A nanobody against an actinomycete Rieske domain-containing protein

The target was a Rieske domain-containing protein from Actinomycetes.

Target sequence: MPWIRACAGGELEEGDAVVVPSEPPVALFHSDGEYHATADTCTHGQFSLADGFVEEAVVECALHSAKFCLRTGKALTLPATEPLRTFPVRVEDGEVYVEIDDAMIKEPVS

Starting nanobody, numbered sequentially rather than by an antibody scheme: EVQLVESGGGLVQAGGSLRLSCVASGIDIEDHTLAWYRQPPGNERDWVATIEEEEPYYADSVKGRFTVSRDNAKNTLYLQMNSLEPEDTATYYCWDYDNDIWGQGTLVTVSS

Modelled complex:
Amino acid sequence: MPWIRACAGGELEEGDAVVVPSEPPVALFHSDGEYHATADTCTHGQFSLADGFVEEAVVECALHSAKFCLRTGKALTLPATEPLRTFPVRVEDGEVYVEIDDAMIKEPVS
Amino acid sequence: EVQLVESGGGLVQAGGSLRLSCVASGIDIEDHTLAWYRQPPGNERDWVATIEEEEPYYADSVKGRFTVSRDNAKNTLYLQMNSLEPEDTATYYCWDYDNDIWGQGTLVTVSS
């Protein structure tokens, strides 16, 4: 499974997120001095979690205020009941990487 | 038979404390995500607190006053409620996220 470079170490500030260009999209979060990667699409509704509110390793979807644990992907409050998929994160040589499936890599369509 | 049973509710004066218990039977709650919700009279059910693994999470309205915890050996979820206010009056329910099961509720009445 390939590792995709998401950002430079230190480039993503505390409480911020970036979308990794995958299909489906993956969000990388920086919270409490750690990086976390999850599916970017809220399981309750079609909304980007990278645009949500992040605090204390929790992301809140802006659409319906469902909260998810960034460490485990588990839904913490209704209306969400399905977990987010989580992805491994690795920091190497000052760069932040996320491991995704081969099938998630966006490729040019001829 | 799988069920969650809340207890510990009652009448208490404003400023007082109560501890609610939610005993699970027929399932093992270890490592489950468990939550407390409350339904004030005539209103919708509101989130109060969640415990995921051993990490607690709280609604802003109860932060600093309520403490959620679990005792896996007793298969029990707790809610310690301090500095109670009349606005905390509600039926309190426990919820097991992993099994999508609710308890029957325990009534808390906080008098002024």

Every structure and binding outcome here was computed, and none rests on a measured affinity.

In the first round, p.Tyr57Lys in the nanobody's CDR2 reduced predicted binding relative to the starting design, which remained the incumbent, or best design so far. An aromatic ring had given way to a flexible, positively charged chain. Neither version could be placed on the target with confidence, so no contact explained the difference.

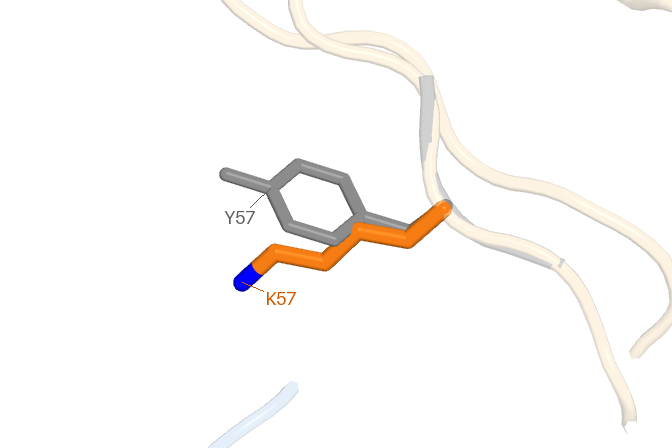
The site of p.Tyr57Lys, with no target residue near enough to draw; close-ups show old side chains in gray, new ones in orange and target residues in blue. These views use one predicted model apiece and draw its polar contacts as dashes; only those that persist from model to model count as bonds in the text.

Round two combined p.Tyr57Glu + p.Tyr97Ser, and the variant underperformed in silico. CDR2 and CDR3 each lost an aromatic side chain to a smaller polar one. The binding mode was still uncertain, and the cost could not be assigned to either mutation.

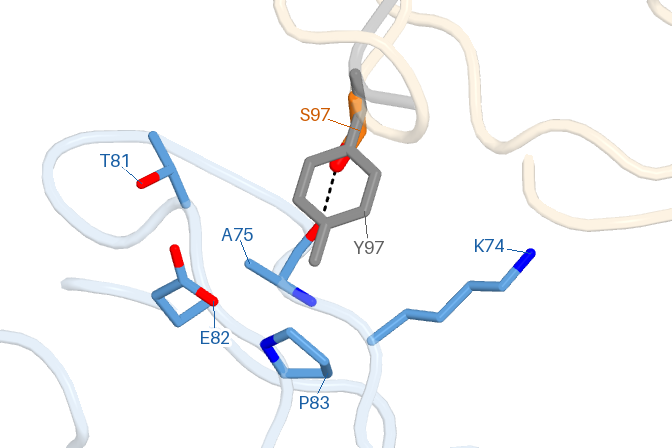
The p.Tyr97Ser site with target Lys74, Ala75, Thr81, Glu82 and Pro83.

With p.Trp95Thr + p.Asp98Glu in round three, predicted binding was essentially unchanged. These CDR3 mutations removed a large ring and lengthened an acidic side chain, but without a reliable complex the tie said little about either position. Neither was kept.

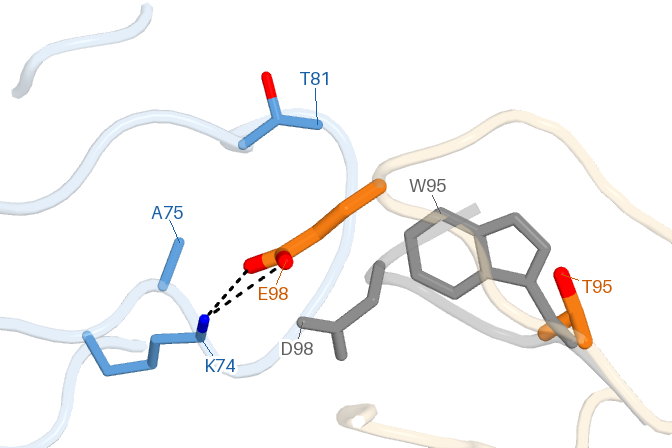
The p.Trp95Thr + p.Asp98Glu sites with target Lys74, Ala75 and Thr81.

Round four's pair, p.Glu53Val + p.Tyr57Ala, was computed to be unfavorable. It took a charge and a ring out of CDR2, and the nanobody still had no well-defined orientation. Every replacement of Tyr57 so far had accompanied a decline, although no contacts were available to show why.

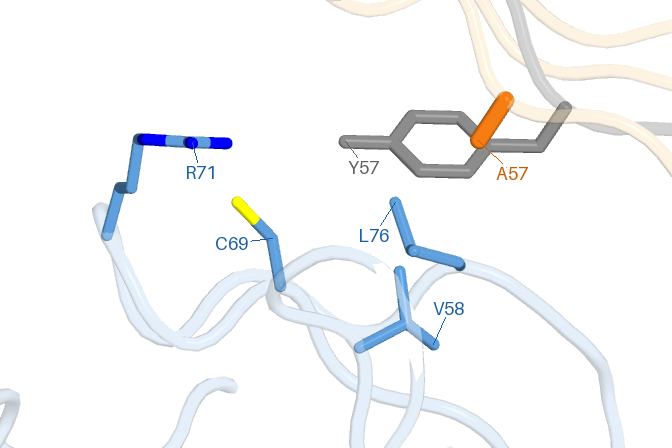
The p.Tyr57Ala site with target Val58, Cys69, Arg71 and Leu76.

In round five, p.Glu55Asp + p.Tyr97Met outperformed the starting design in silico and became the incumbent. A credible complex now emerged. The nanobody's Asp55, in CDR2, formed a salt bridge with target Arg71, while its Met97, in CDR3, lay against target Leu76 and Thr77. A short carboxylate suits an exposed arginine, and methionine can bend to follow a nonpolar surface. Either or both might have settled the complex, since the mutations arrived together.

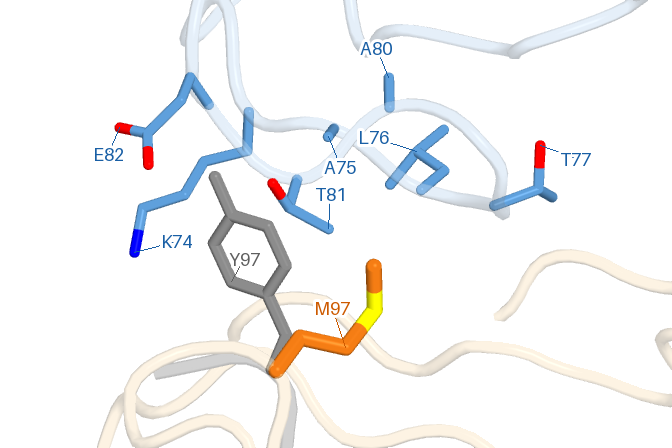
The p.Tyr97Met site with target Lys74, Ala75, Leu76, Thr77, Ala80, Thr81 and Glu82.

The single CDR2 mutation of round six, p.Glu52Arg, sharply reduced predicted binding. In the incumbent, Glu52 had rested against target Cys69, Thr72 and Lys74, with a hydrogen bond to Thr72 and a salt bridge to Arg71. With arginine there, the complex was no longer well defined. A long cationic side chain was probably repelled by target Arg71 and Lys74, and may also have been too large for the site.

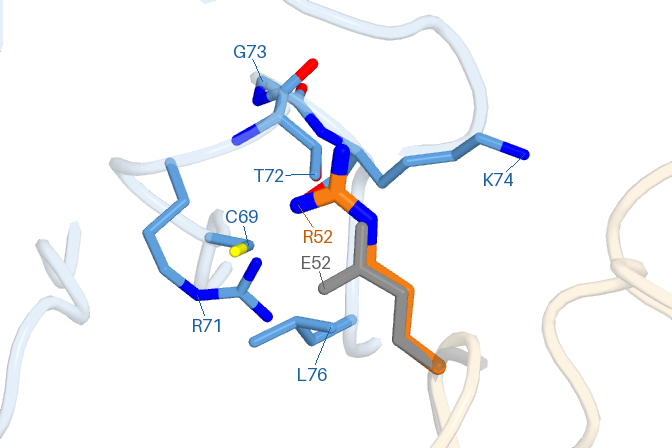
The p.Glu52Arg site with target Cys69, Arg71, Thr72, Gly73, Lys74 and Leu76.

Round seven introduced p.Trp95Met + p.Met97Tyr, which underperformed the incumbent in silico. The nanobody's Trp95 had covered target Leu78 and Thr81, whereas Met95 made no lasting contact. The restored Tyr97 still met target Leu76 and Thr77 and added hydrogen bonding to the backbone from Leu76 to Leu78, and the nanobody's Glu53 gained a salt bridge with Arg71. The lost tryptophan surface plausibly outweighed these polar gains, though the mutations were not separated.

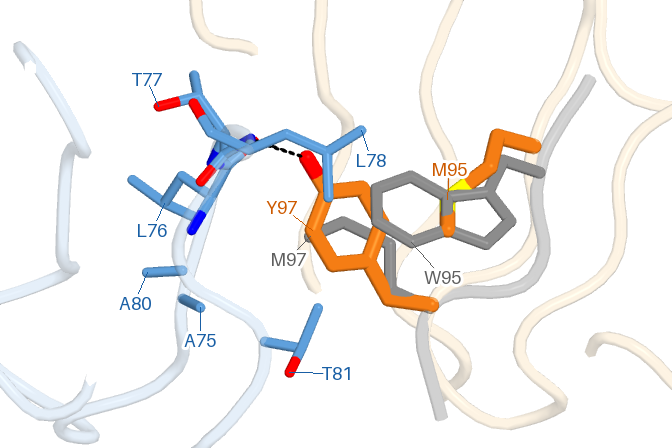
The p.Trp95Met + p.Met97Tyr sites with target Ala75, Leu76, Thr77, Leu78, Ala80 and Thr81.

In round eight, p.Asp100Leu greatly improved predicted binding and was carried forward. Asp100, in CDR3, had made no consistent contact with the target, but leucine packed against target Thr81. The nanobody's Met97 also shifted, leaving Leu76 and gaining Thr81. As the only mutation, the leucine could take the credit. It probably helped by replacing an unpartnered charge, costly to strip of water, with a hydrocarbon surface suited to the threonine's methyl group.

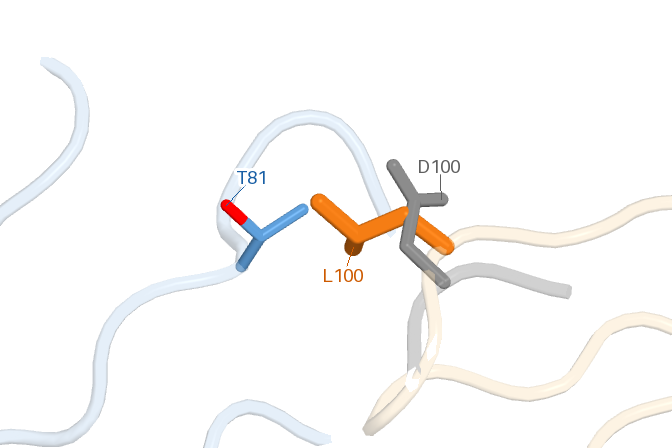
The p.Asp100Leu site with target Thr81.

Round nine, p.Glu52Pro + p.Met97Ser, was computed to be unfavorable. Glu52 had been lying against target Cys69, Thr72, Lys74 and Leu76 and hydrogen bonding to Thr72, while proline only grazed Lys74 and Leu76. Met97 had spanned target Ala75, Thr77 and Thr81, while serine just brushed Thr81. Both replacements seemed too short to fill their sites, and a new salt bridge from the nanobody's Glu53 to target Lys74 did not make up the loss.

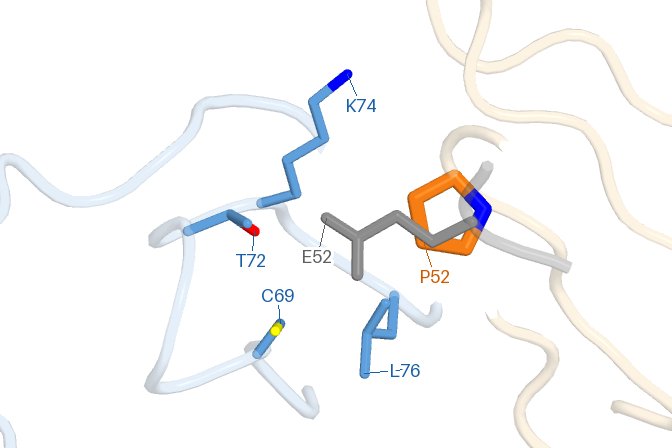
The p.Glu52Pro site with target Cys69, Thr72, Lys74 and Leu76.

For p.Thr50Glu in round ten, predicted binding fell steeply. Thr50, in CDR2, had both packed against target Leu76 and hydrogen bonded to its backbone, a double role suited to a side chain bearing a methyl and a hydroxyl. The glutamate variant had no dependable placement. The likely reason was that a longer, charged group could not fit so close to the target's main chain.

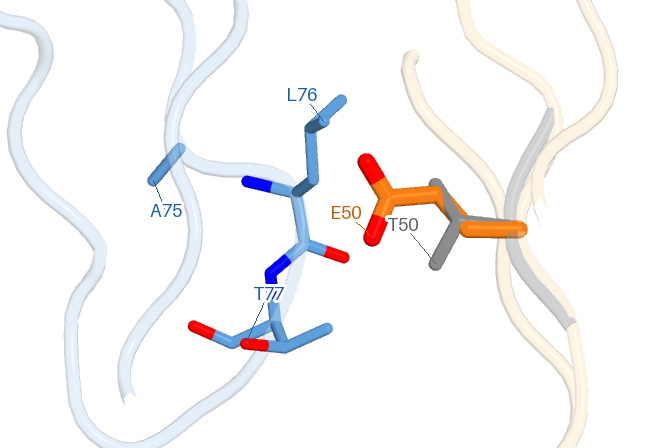
The p.Thr50Glu site with target Ala75, Leu76 and Thr77.

Round eleven paired p.Thr50Tyr + p.Asp98Thr and underperformed by a wide margin in silico, again without a defined complex. The nanobody's Asp98 had held no stable contact in the incumbent, so suspicion fell mainly on position 50. Tyrosine retained a hydroxyl, but at the far end of a bulky ring, where it was unlikely to reproduce threonine's bond to target Leu76.

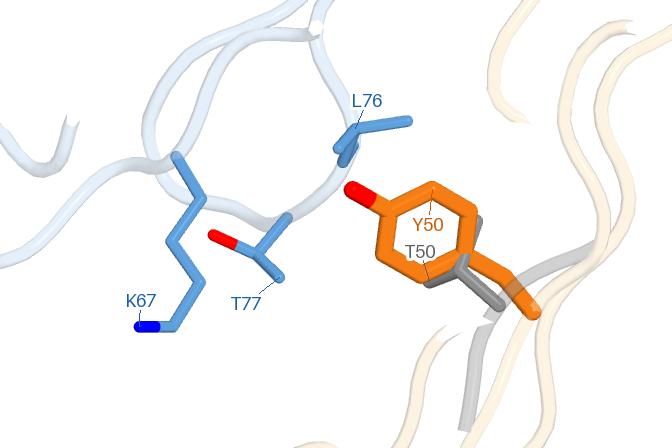
The p.Thr50Tyr site with target Lys67, Leu76 and Thr77.

In round twelve, p.Tyr57Glu + p.Leu100Ile proved strongly unfavorable in the calculation. The incumbent's Tyr57 had leaned on target Val58 and Leu76, and its Leu100 on Thr81, but the variant could not be positioned reliably. A carboxylate is a poor partner for valine and leucine, making position 57 the likelier cause. The altered branching at position 100 could also have contributed.

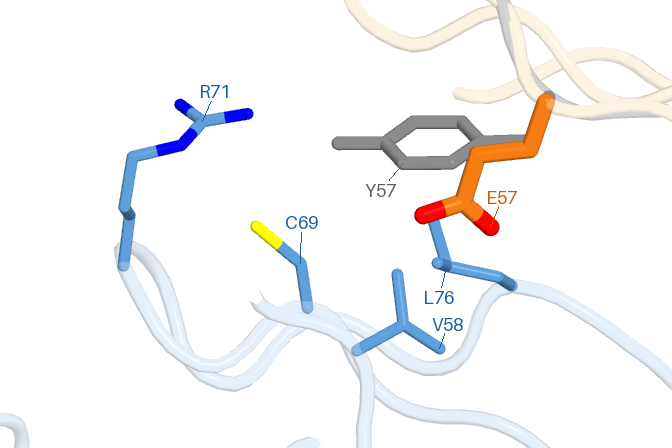
The p.Tyr57Glu site with target Val58, Cys69, Arg71 and Leu76.

Round thirteen brought p.Thr50Lys + p.Glu52Met, and predicted binding was much reduced. No convincing complex remained. The mutations removed the side chains that had hydrogen bonded to the target's Leu76 backbone and to its Thr72. Since acidic, aromatic and basic replacements for Thr50 had now all fared poorly, size appeared to matter more there than the sign of the charge. The effect of Met52 alone stayed unknown.

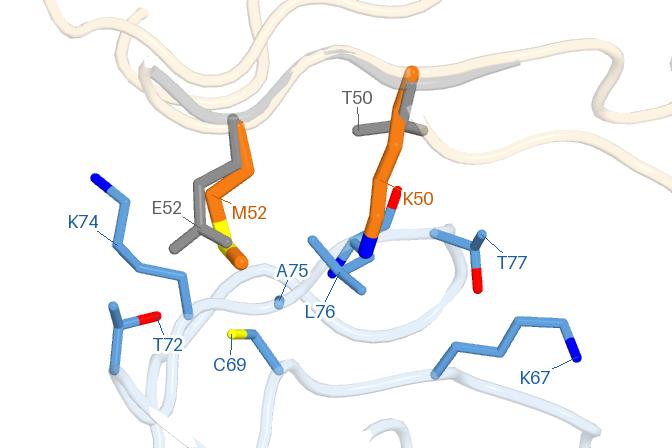
The p.Thr50Lys + p.Glu52Met sites with target Lys67, Cys69, Thr72, Lys74, Ala75, Leu76 and Thr77.

With p.His32Asp + p.Glu52His in round fourteen, predicted binding improved, and the variant became the incumbent. His52 preserved glutamate's packing on target Cys69, Thr72, Lys74 and Leu76 and its hydrogen bond to Thr72, so a negative charge was evidently not required there. Position 32, in CDR1, made no persistent contact before or after, but the neighboring Thr33 now reached target Lys74. The imidazole may have fitted more snugly, or Asp32 may have adjusted the loop or favored the nearby positive charges. The contacts did not distinguish these possibilities.

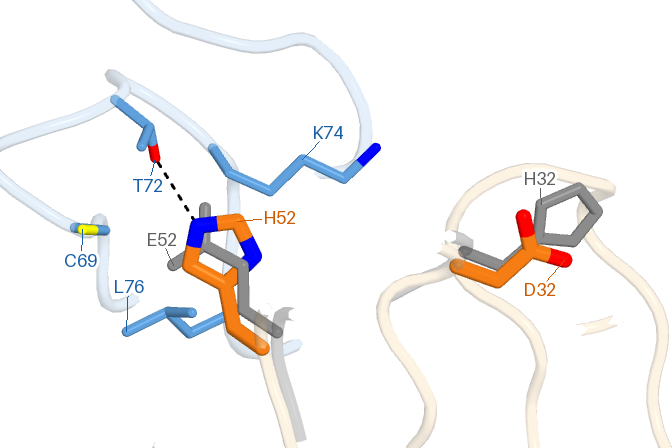
The p.His32Asp + p.Glu52His sites with target Cys69, Thr72, Lys74 and Leu76.

Round fifteen's p.Thr33Ser underperformed in silico. The mutation removed only a methyl group from CDR1, yet the packing against target Lys74 dwindled to a glancing touch, and the nanobody's Met97 lost its contact with Ala75. That methyl apparently helped seat the nanobody, perhaps against the hydrocarbon stem of the lysine.

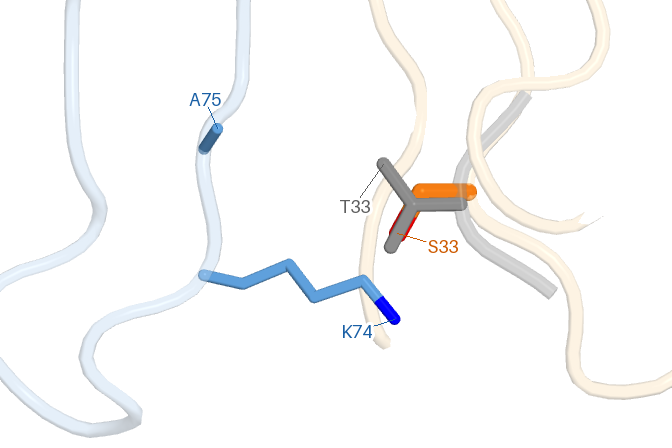
The p.Thr33Ser site with target Lys74 and Ala75.

In round sixteen, p.Thr50Ile + p.Asp55Gly was computed to be highly unfavorable. Isoleucine, branched like threonine, still packed on target Leu76 but lost the backbone hydrogen bond, and glycine gave up the salt bridge to Arg71. The nanobody's Glu54 came to rest against Arg71, but His52 parted from target Thr72, and Thr33 from Lys74. Removing these polar anchors seemed to loosen the surrounding interface, although their separate shares were unknown.

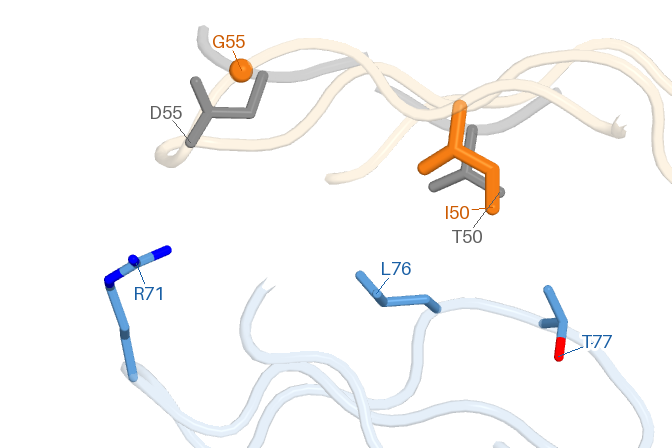
The p.Thr50Ile + p.Asp55Gly sites with target Arg71, Leu76 and Thr77.

Round seventeen tested p.Tyr57Ile + p.Met97Ile, and predicted binding was reduced. Ile57 kept tyrosine's contact with target Leu76 but no longer met Val58. Ile97 kept methionine's contacts with target Ala75 and Thr81 but missed Thr77. Nonpolar character alone therefore seemed insufficient, with isoleucine lacking the reach of either residue it replaced.

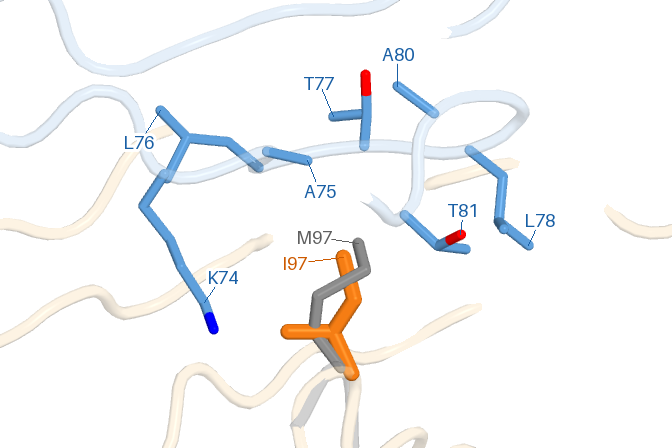
The p.Met97Ile site with target Lys74, Ala75, Leu76, Thr77, Leu78, Ala80 and Thr81.

The best design overall was the incumbent from round fourteen, carrying p.His32Asp + p.Glu52His + p.Glu55Asp + p.Tyr97Met + p.Asp100Leu. It far outperformed the starting nanobody in silico, and its interface was modelled with confidence.

Final sequence: EVQLVESGGGLVQAGGSLRLSCVASGIDIEDDTLAWYRQPPGNERDWVATIHEEDPYYADSVKGRFTVSRDNAKNTLYLQMNSLEPEDTATYYCWDMDNLIWGQGTLVTVSS

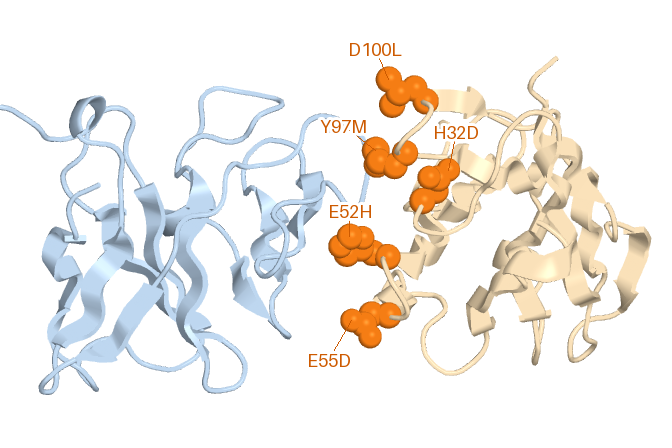
The final complex, with the target in pale blue, the nanobody in pale orange and side chains that differ from the start as orange spheres.

Taken together, the predictions favored a binder that covered the target's loop residues from Arg71 to Thr81 and the adjacent strand residues Val58, Lys67 and Cys69. At the center, they favored a small, hydrogen-bonding threonine at nanobody position 50 against Leu76 and its backbone. Beside it, histidine at 52 supplied packing and a hydrogen bond to Thr72, and tyrosine at 57 bridged Val58 and Leu76. Acidic partners suited the target's positive charges: in the final model Glu53 and Asp55 paired with Arg71, and Asp98 with Lys74, against which Thr33 also packed.

Along the rest of the loop, the predictions favored nonpolar side chains with enough reach: Trp95 on target Leu78, Met97 across Ala75, Thr77 and Thr81, and Leu100 on Thr81. Framework residues, never varied, completed the modelled interface. The nanobody's Tyr37 and Trp102 packed on Leu78, Tyr37 also hydrogen bonded to its backbone, and Trp47 lay against Lys67 and Thr77.

The predictions weighed against enlarging Thr50 or losing its hydroxyl, placing arginine at 52, replacing Tyr57, trimming Thr33 and leaving an unpartnered acid at 100. More tentatively, because those mutations came in pairs, they also disfavored shortening the side chains at 52, 55, 95 and 97.